Binder design against a Sigma-70 family RNA polymerase sigma factor from Chloroflexota

Target sequence: MVKDGVALLKAAQKLDEEALTAIFDEFAPAIYKYALRLCHDAIEADNIVGDVFSQLLEQFAAGRGPRTNLRSYLYQTAYHLVVDRSRENKHTAPLEIAINLQERGQSIPTQTQIEERVLMEGLISAMNTELTEDQRHVIILRFLEDFSLKETAEIIGKEVNNVKVIQNRGIAKLRNALGLQLGDE

Starting minibinder sequence: MTLEELLQKALNDPEMTPEEFKKIHKEYAKKENGGEITEEEKRLFNRYKDVFFAKQLLRKLKEEN

Structure prediction before any mutation:
Amino acid sequence: MVKDGVALLKAAQKLDEEALTAIFDEFAPAIYKYALRLCHDAIEADNIVGDVFSQLLEQFAAGRGPRTNLRSYLYQTAYHLVVDRSRENKHTAPLEIAINLQERGQSIPTQTQIEERVLMEGLISAMNTELTEDQRHVIILRFLEDFSLKETAEIIGKEVNNVKVIQNRGIAKLRNALGLQLGDE
Amino acid sequence: MTLEELLQKALNDPEMTPEEFKKIHKEYAKKENGGEITEEEKRLFNRYKDVFFAKQLLRKLKEEN
Repeated sequence: MVKDGVALLKAAQKLDEEALTAIFDEFAPAIYKYALRLCHDAIEADNIVGDVFSQLLEQFAAGRGPRTNLRSYLYQTAYHLVVDRSRENKHTAPLEIAINLQERGQSIPTQTQIEERVLMEGLISAMNTELTEDQRHVIILRFLEDFSLKETAEIIGKEVNNVKVIQNRGIAKLRNALGLQLGDE
Repeated sequence: MTLEELLQKALNDPEMTPEEFKKIHKEYAKKENGGEITEEEKRLFNRYKDVFFAKQLLRKLKEEN
């Protein structure tokens, strides 16, 4: 039986240790992976995870914190920690997306399969080299993490229309990096 | 077929469709809610999501305007 997320959040608001542990176990791997994509430092990503959950606990202890949308709240905290620490270190961190097709089986790859792999590698490279940090954040949150435009806006602290513009500009940059090589003829 | 075998097959599928992704995600979530997910299944599913993300974004870039 699926645990009721609303009941879990309410118990965590009352500092129930079992509920807090369940929340950590559910979300910490996702927050770690998100932080790692942006800061590119496993130790720093671990620290960010710890700080995200320490801040959640502090908010609940103060009678504050999320009553709904726990996932968005955790990502908002992680985003702010990543951005603040990025400014301290002046790093321009590239996104790395692992694409690994280790098991090809016995079939011979088609020309279409080979072409798509090249394009996906080019896409990952373009995300790492062509996008601004805001554009990369928006695209990760929207398409990898599957947040709505509204949720993404809340996470990064911008208006929804700004997020739309940032997204569209990021998409246009990716198309430009790849579009002339997608067989426009 | 086990979830691990399903994930291995999905990672090797050049067609990696949104319909197939939804089915695999549903099977993963069901087993995860039961607390029975292995570390290898977690690793394979995370990789599958990354590859699917890249494919879906690439498809979006090709479709538009």

All structures and binding outcomes here were predicted by computation, and none was measured.

1. With valine 51 to lysine, in the binder's third helix, the predicted binding outlook was negative. Val51 had packed against the target's Ile99, whereas the variant could not be placed with confidence. A charged side chain may have suited that nonpolar contact poorly. The starting design remained the template.

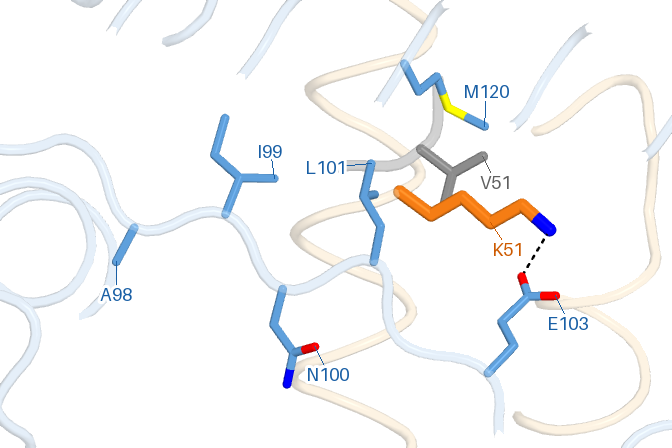
Valine 51 to lysine near target Ile99, Asn100 and Glu103, with the old side chain gray, the new one orange and target residues blue. Here and below, any dashes link polar atoms that lie close in one sampled model; the description keeps to bonds found in a majority of the models.

2. When the binder underwent phenylalanine 53 to tyrosine, also in helix 3, the complex was predicted to form more readily. Phe53 had lain against target Ile97, Met127, Phe143 and Leu144. Tyr53 kept only Leu144 of these but reached Asp146, a plausible partner for its hydroxyl. This variant became the template.

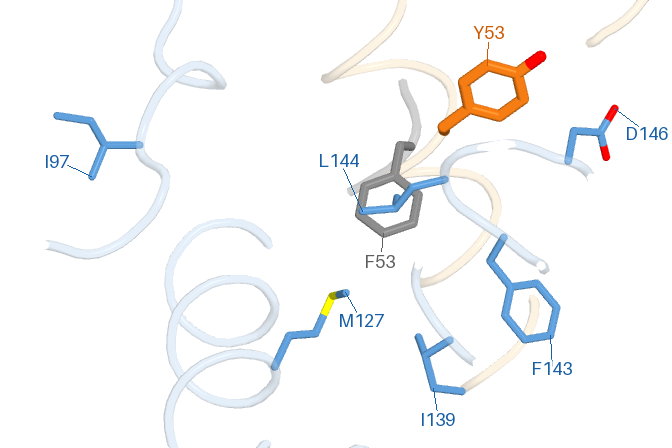
Phenylalanine 53 to tyrosine among target Ile97, Met127, Phe143, Leu144 and Asp146.

3. Once alanine 54 to glutamate was made, the binder was expected to grip more tightly than the template. Ala54 had touched target Met120. Glu54 kept that contact, formed a salt bridge with target Arg37 and hydrogen-bonded to the target backbone at Ala98 and Ile99. The longer, acidic side chain apparently reached polar partners that a methyl group could not use. It was carried forward.

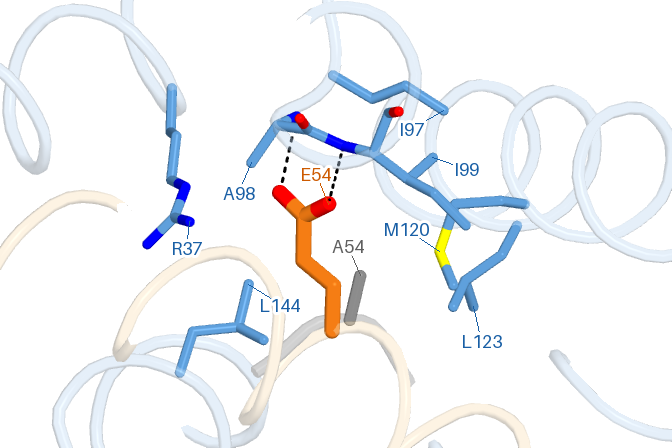
Alanine 54 to glutamate beside target Arg37, Ala98, Ile99 and Met120.

4. Leucine 58 to histidine was a large predicted regression and was discarded. Leu58, in helix 3, had rested on target Leu119 and Met120, and the variant had no reliable binding position. The polar imidazole was probably a poor match for this hydrophobic surface.

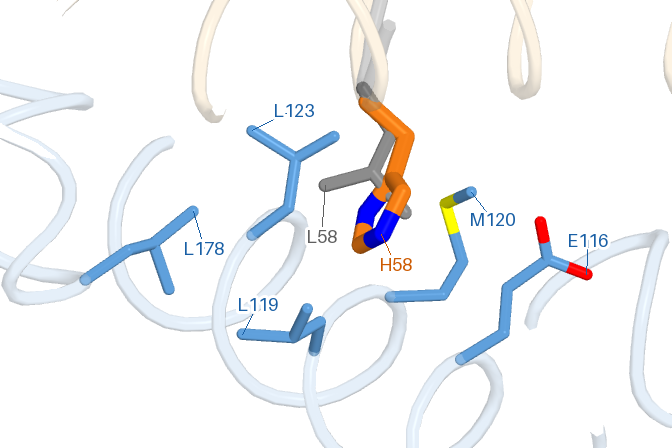
Leucine 58 to histidine, laid onto the earlier pose, near target Leu119, Met120 and Leu123.

5. The leucine 57 to phenylalanine replacement was about neutral for predicted affinity. Leu57 had contacted target Leu123 and Phe143. The larger ring gave up Leu123 and spread across Ile139, Phe143, Leu144 and Leu174. This hydrophobic pocket evidently had room for it, but broader contact alone brought no advantage, and the template stood.

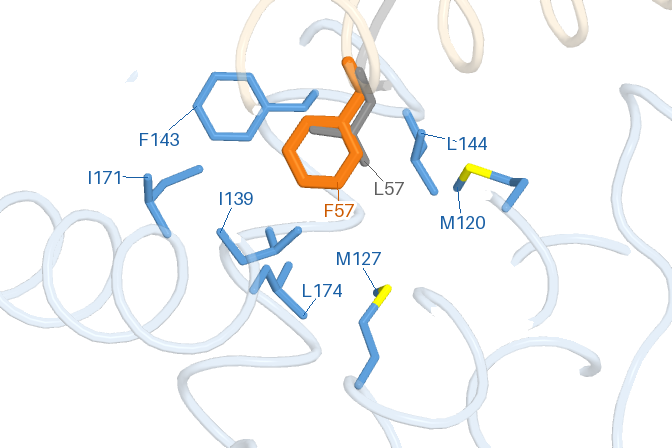
Leucine 57 to phenylalanine among target Ile139, Phe143, Leu144 and Leu174.

6. With lysine 42 to arginine, leucine 57 to phenylalanine and glutamate 63 to glycine together, the computed outlook was positive. Lys42, in helix 3, had only grazed target Asp25, while Arg42 lay against it and formed a salt bridge with target Glu26. Phe57 filled the same pocket as before, this time retaining Leu123. In the binder's tail, Gly63 lost the backbone hydrogen bond Glu63 had made to target Arg175. Since Phe57 alone had been neutral, the gain presumably needed at least one of its companions. All three entered the template.

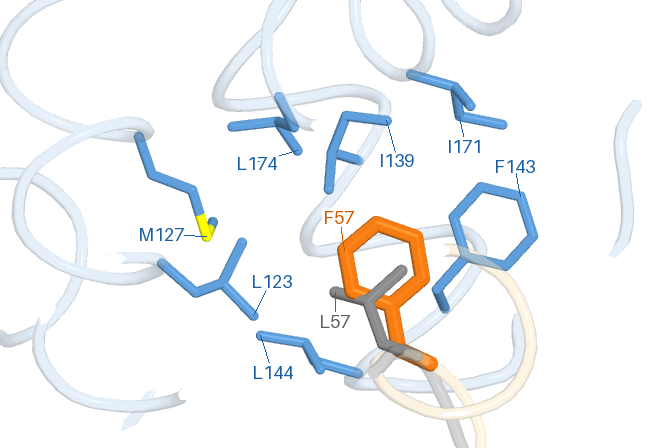
Leucine 57 to phenylalanine against target Leu123, Ile139, Phe143, Leu144 and Leu174.

7. When the binder underwent leucine 61 to isoleucine, at the end of helix 3, the complex was predicted to form less readily. Ile61 preserved leucine's contacts with target Leu123, Leu174 and Arg175, and added Ile171 and Leu178. However, the binder shifted, and Arg42 lost its salt bridge to target Glu26. Branching close to the backbone may have altered how the helix seated. Leucine was retained.

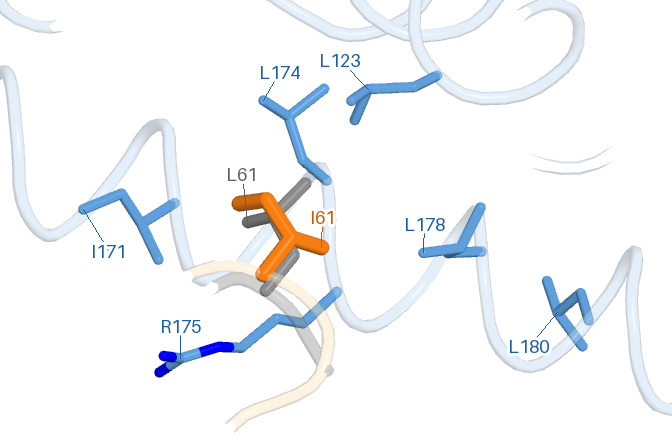
Leucine 61 to isoleucine near target Leu123, Ile171, Leu174, Arg175 and Leu178.

8. Once glutamate 32 to lysine, asparagine 33 to alanine and lysine 60 to tyrosine were made, the modelled grip was tighter. In helix 2, Glu32 had sat near the like-charged target Glu26, and Lys32 turned that apposition into a salt bridge, while binder Arg42 lost its own. Ala33 merely brushed target Lys3. Tyr60 kept lysine's contact with target Phe143 and backbone hydrogen bond to Arg175, and added Ile171. Both charge matching and nonpolar packing could have helped, though neither was isolated. This variant became the template.

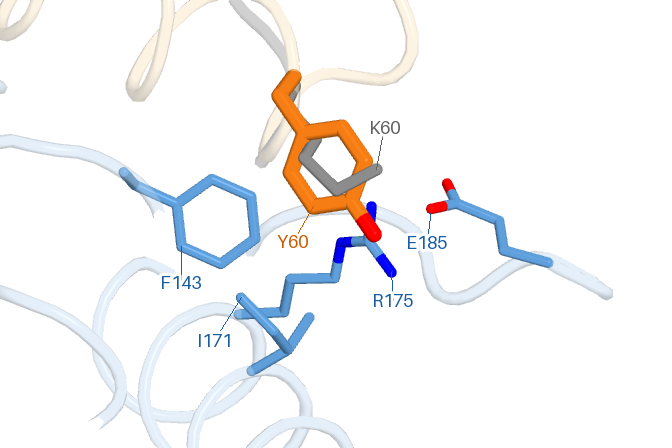
Lysine 60 to tyrosine beside target Phe143, Ile171 and Arg175.

9. Leucine 6 to methionine left predicted binding essentially unchanged. Neither side chain, in helix 1, made lasting contact with the target, and the replacement was not adopted.

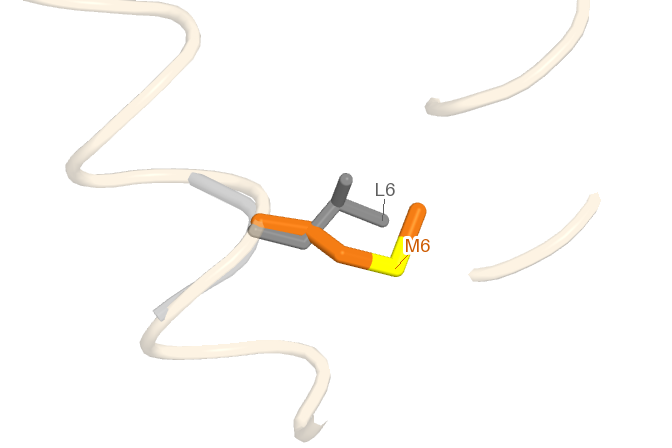
Leucine 6 to methionine, with no target residue close enough to be drawn.

10. The phenylalanine 52 to tyrosine replacement was about neutral for computed affinity. Although in helix 3, neither ring engaged the target steadily, so the hydroxyl, unlike that at position 53, apparently had no partner. Phe52 stayed.

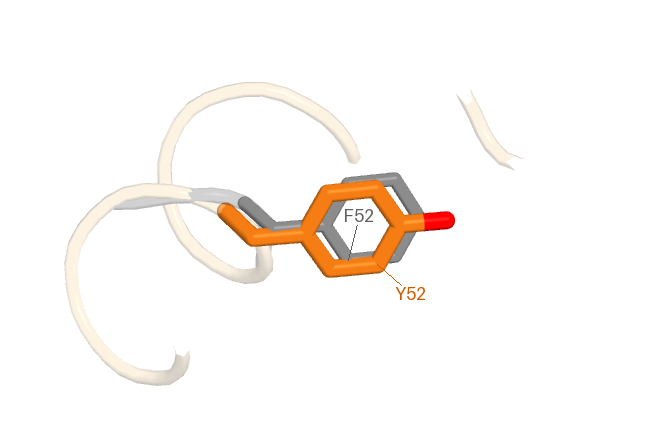
Phenylalanine 52 to tyrosine, with no target residue near enough to appear.

11. With lysine 23 to glutamate, alanine 29 to glutamate and valine 51 to lysine, the predicted outlook was neutral. The two helix 2 positions were clear of the target before and after. Val51 no longer had a steady contact in this template, which may explain why lysine was now tolerated. Lys51 formed a salt bridge with target Glu103, yet the variant gained nothing overall and was set aside.

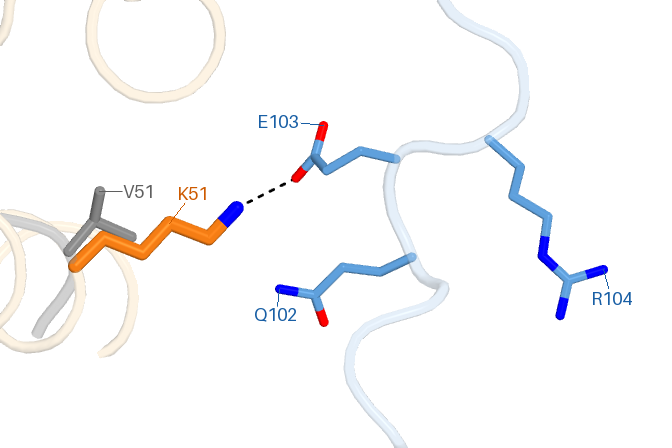
Valine 51 to lysine near target Gln102, Glu103 and Arg104.

12. When the binder underwent phenylalanine 57 to tyrosine, the complex was predicted to form far less readily. Tyr57 still met target Leu123, Ile139, Phe143 and Leu144 but lost Ile171 and Leu174, and binder Leu61 also parted from Leu174. A pocket that accepted leucine and phenylalanine probably could not satisfy a buried hydroxyl. Phe57 was kept.

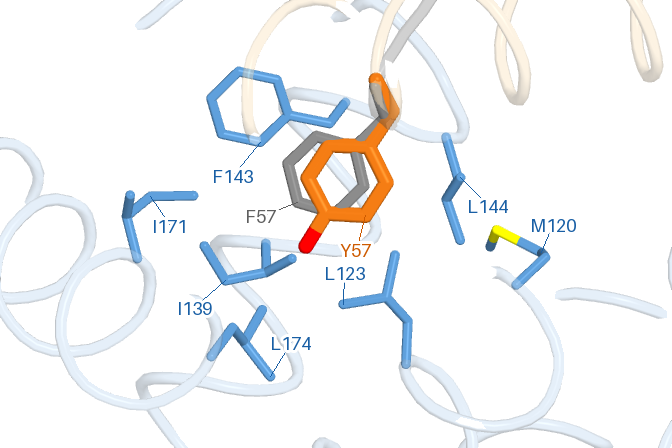
Phenylalanine 57 to tyrosine among target Leu123, Ile139, Phe143, Leu144, Ile171 and Leu174.

13. Once glutamate 20 to threonine, glutamate 27 to alanine and valine 51 to lysine were made, the expected grip was much looser. None of these positions held a steady target contact before or after. Nevertheless the binder moved, losing the salt bridges from Lys32 to target Glu26 and from Lys55 to target Glu116, and bringing its Glu15 near the like-charged Glu116. The template was unchanged.

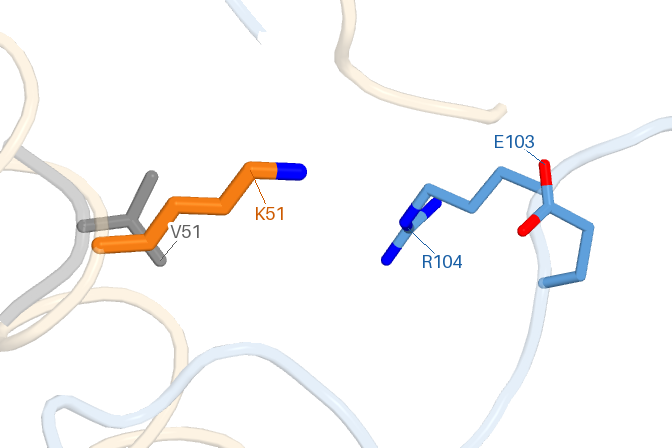
Valine 51 to lysine near target Glu103 and Arg104.

14. Glutamate 27 to alanine alone was a large predicted regression, enough to account for the preceding result. The binder again shifted, separating Lys32 from target Glu26 and Pro14 from target Gln113. Neither residue at position 27 engaged the target, so direct contacts did not explain the effect; Glu27 may have supported the arrangement of helix 2. It was retained.

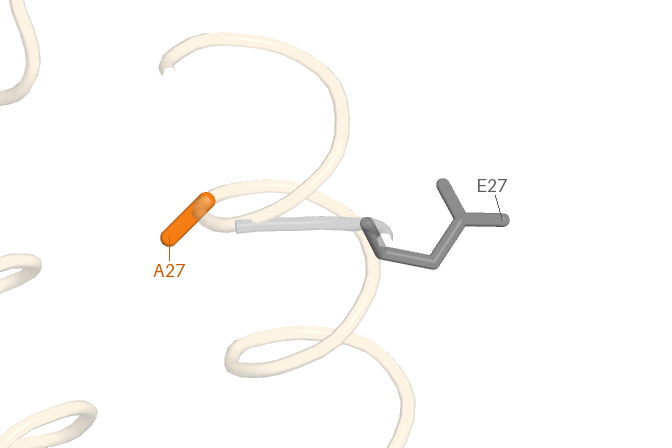
Glutamate 27 to alanine, with the old binder laid onto the new pose and no target residue within drawing range.

15. Together, leucine 11 to glutamine, arginine 47 to lysine and glutamate 54 to alanine greatly reduced predicted affinity. Gln11, in helix 1, grazed target Leu101 and Gln102. In helix 3, Lys47 settled on target Ala98 and Leu101, where arginine had skimmed Gln102 and Arg104. Ala54 kept target Met120 but forfeited the Arg37 salt bridge, and in the shifted complex Phe57 lost target Leu144 and Ile171. Undoing variant 3 was a plausible cause, though not separable from the other replacements. The variant was dropped.

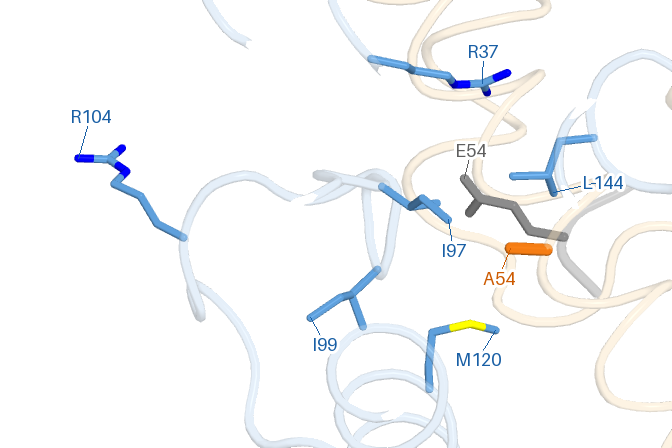
Glutamate 54 to alanine near target Arg37, Ile99 and Met120.

The best design was variant 8, which had a confidently modelled interface and was predicted to bind far better than the starting design. It carried the replacements Lys32, Ala33, Arg42, Tyr53, Glu54, Phe57, Tyr60 and Gly63.

Final sequence: MTLEELLQKALNDPEMTPEEFKKIHKEYAKKKAGGEITEEERRLFNRYKDVFYEKQFLRYLKGEN

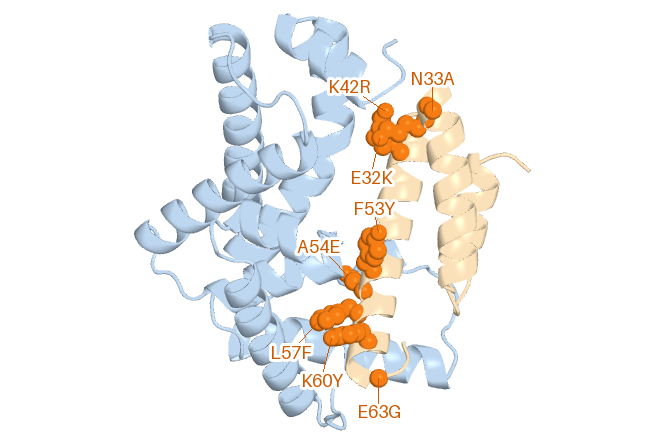
The final complex, with the target pale blue, the binder pale orange and side chains that differ from the start as orange spheres.

Against this target, the predictions favored a hydrophobic face on binder helix 3. Position 57 suited a nonpolar side chain, finally phenylalanine, in the pocket of target Leu123, Ile139, Phe143, Leu144, Ile171 and Leu174. Leucine was preferred at 58, on target Leu119 and Met120, and at 61, on Leu123, Ile171 and Leu174. Tyrosine suited the margins: Tyr53 hydrogen-bonded to target Asp146 in the final model, and Tyr60, introduced with other replacements, covered target Phe143 and Ile171.

Around this core, the models favored complementary charges, most clearly binder Glu54 opposite target Arg37. The final design also paired its Asp50 with target Lys33, Lys55 with target Glu116, and Lys32 with target Glu26. The predictions argued against tyrosine at 57, histidine at 58, isoleucine at 61 and alanine in place of Glu27, even though that residue made no steady target contact. Lysine at 51 was never part of a predicted gain, and conservative replacements at 6 and 52 made little difference.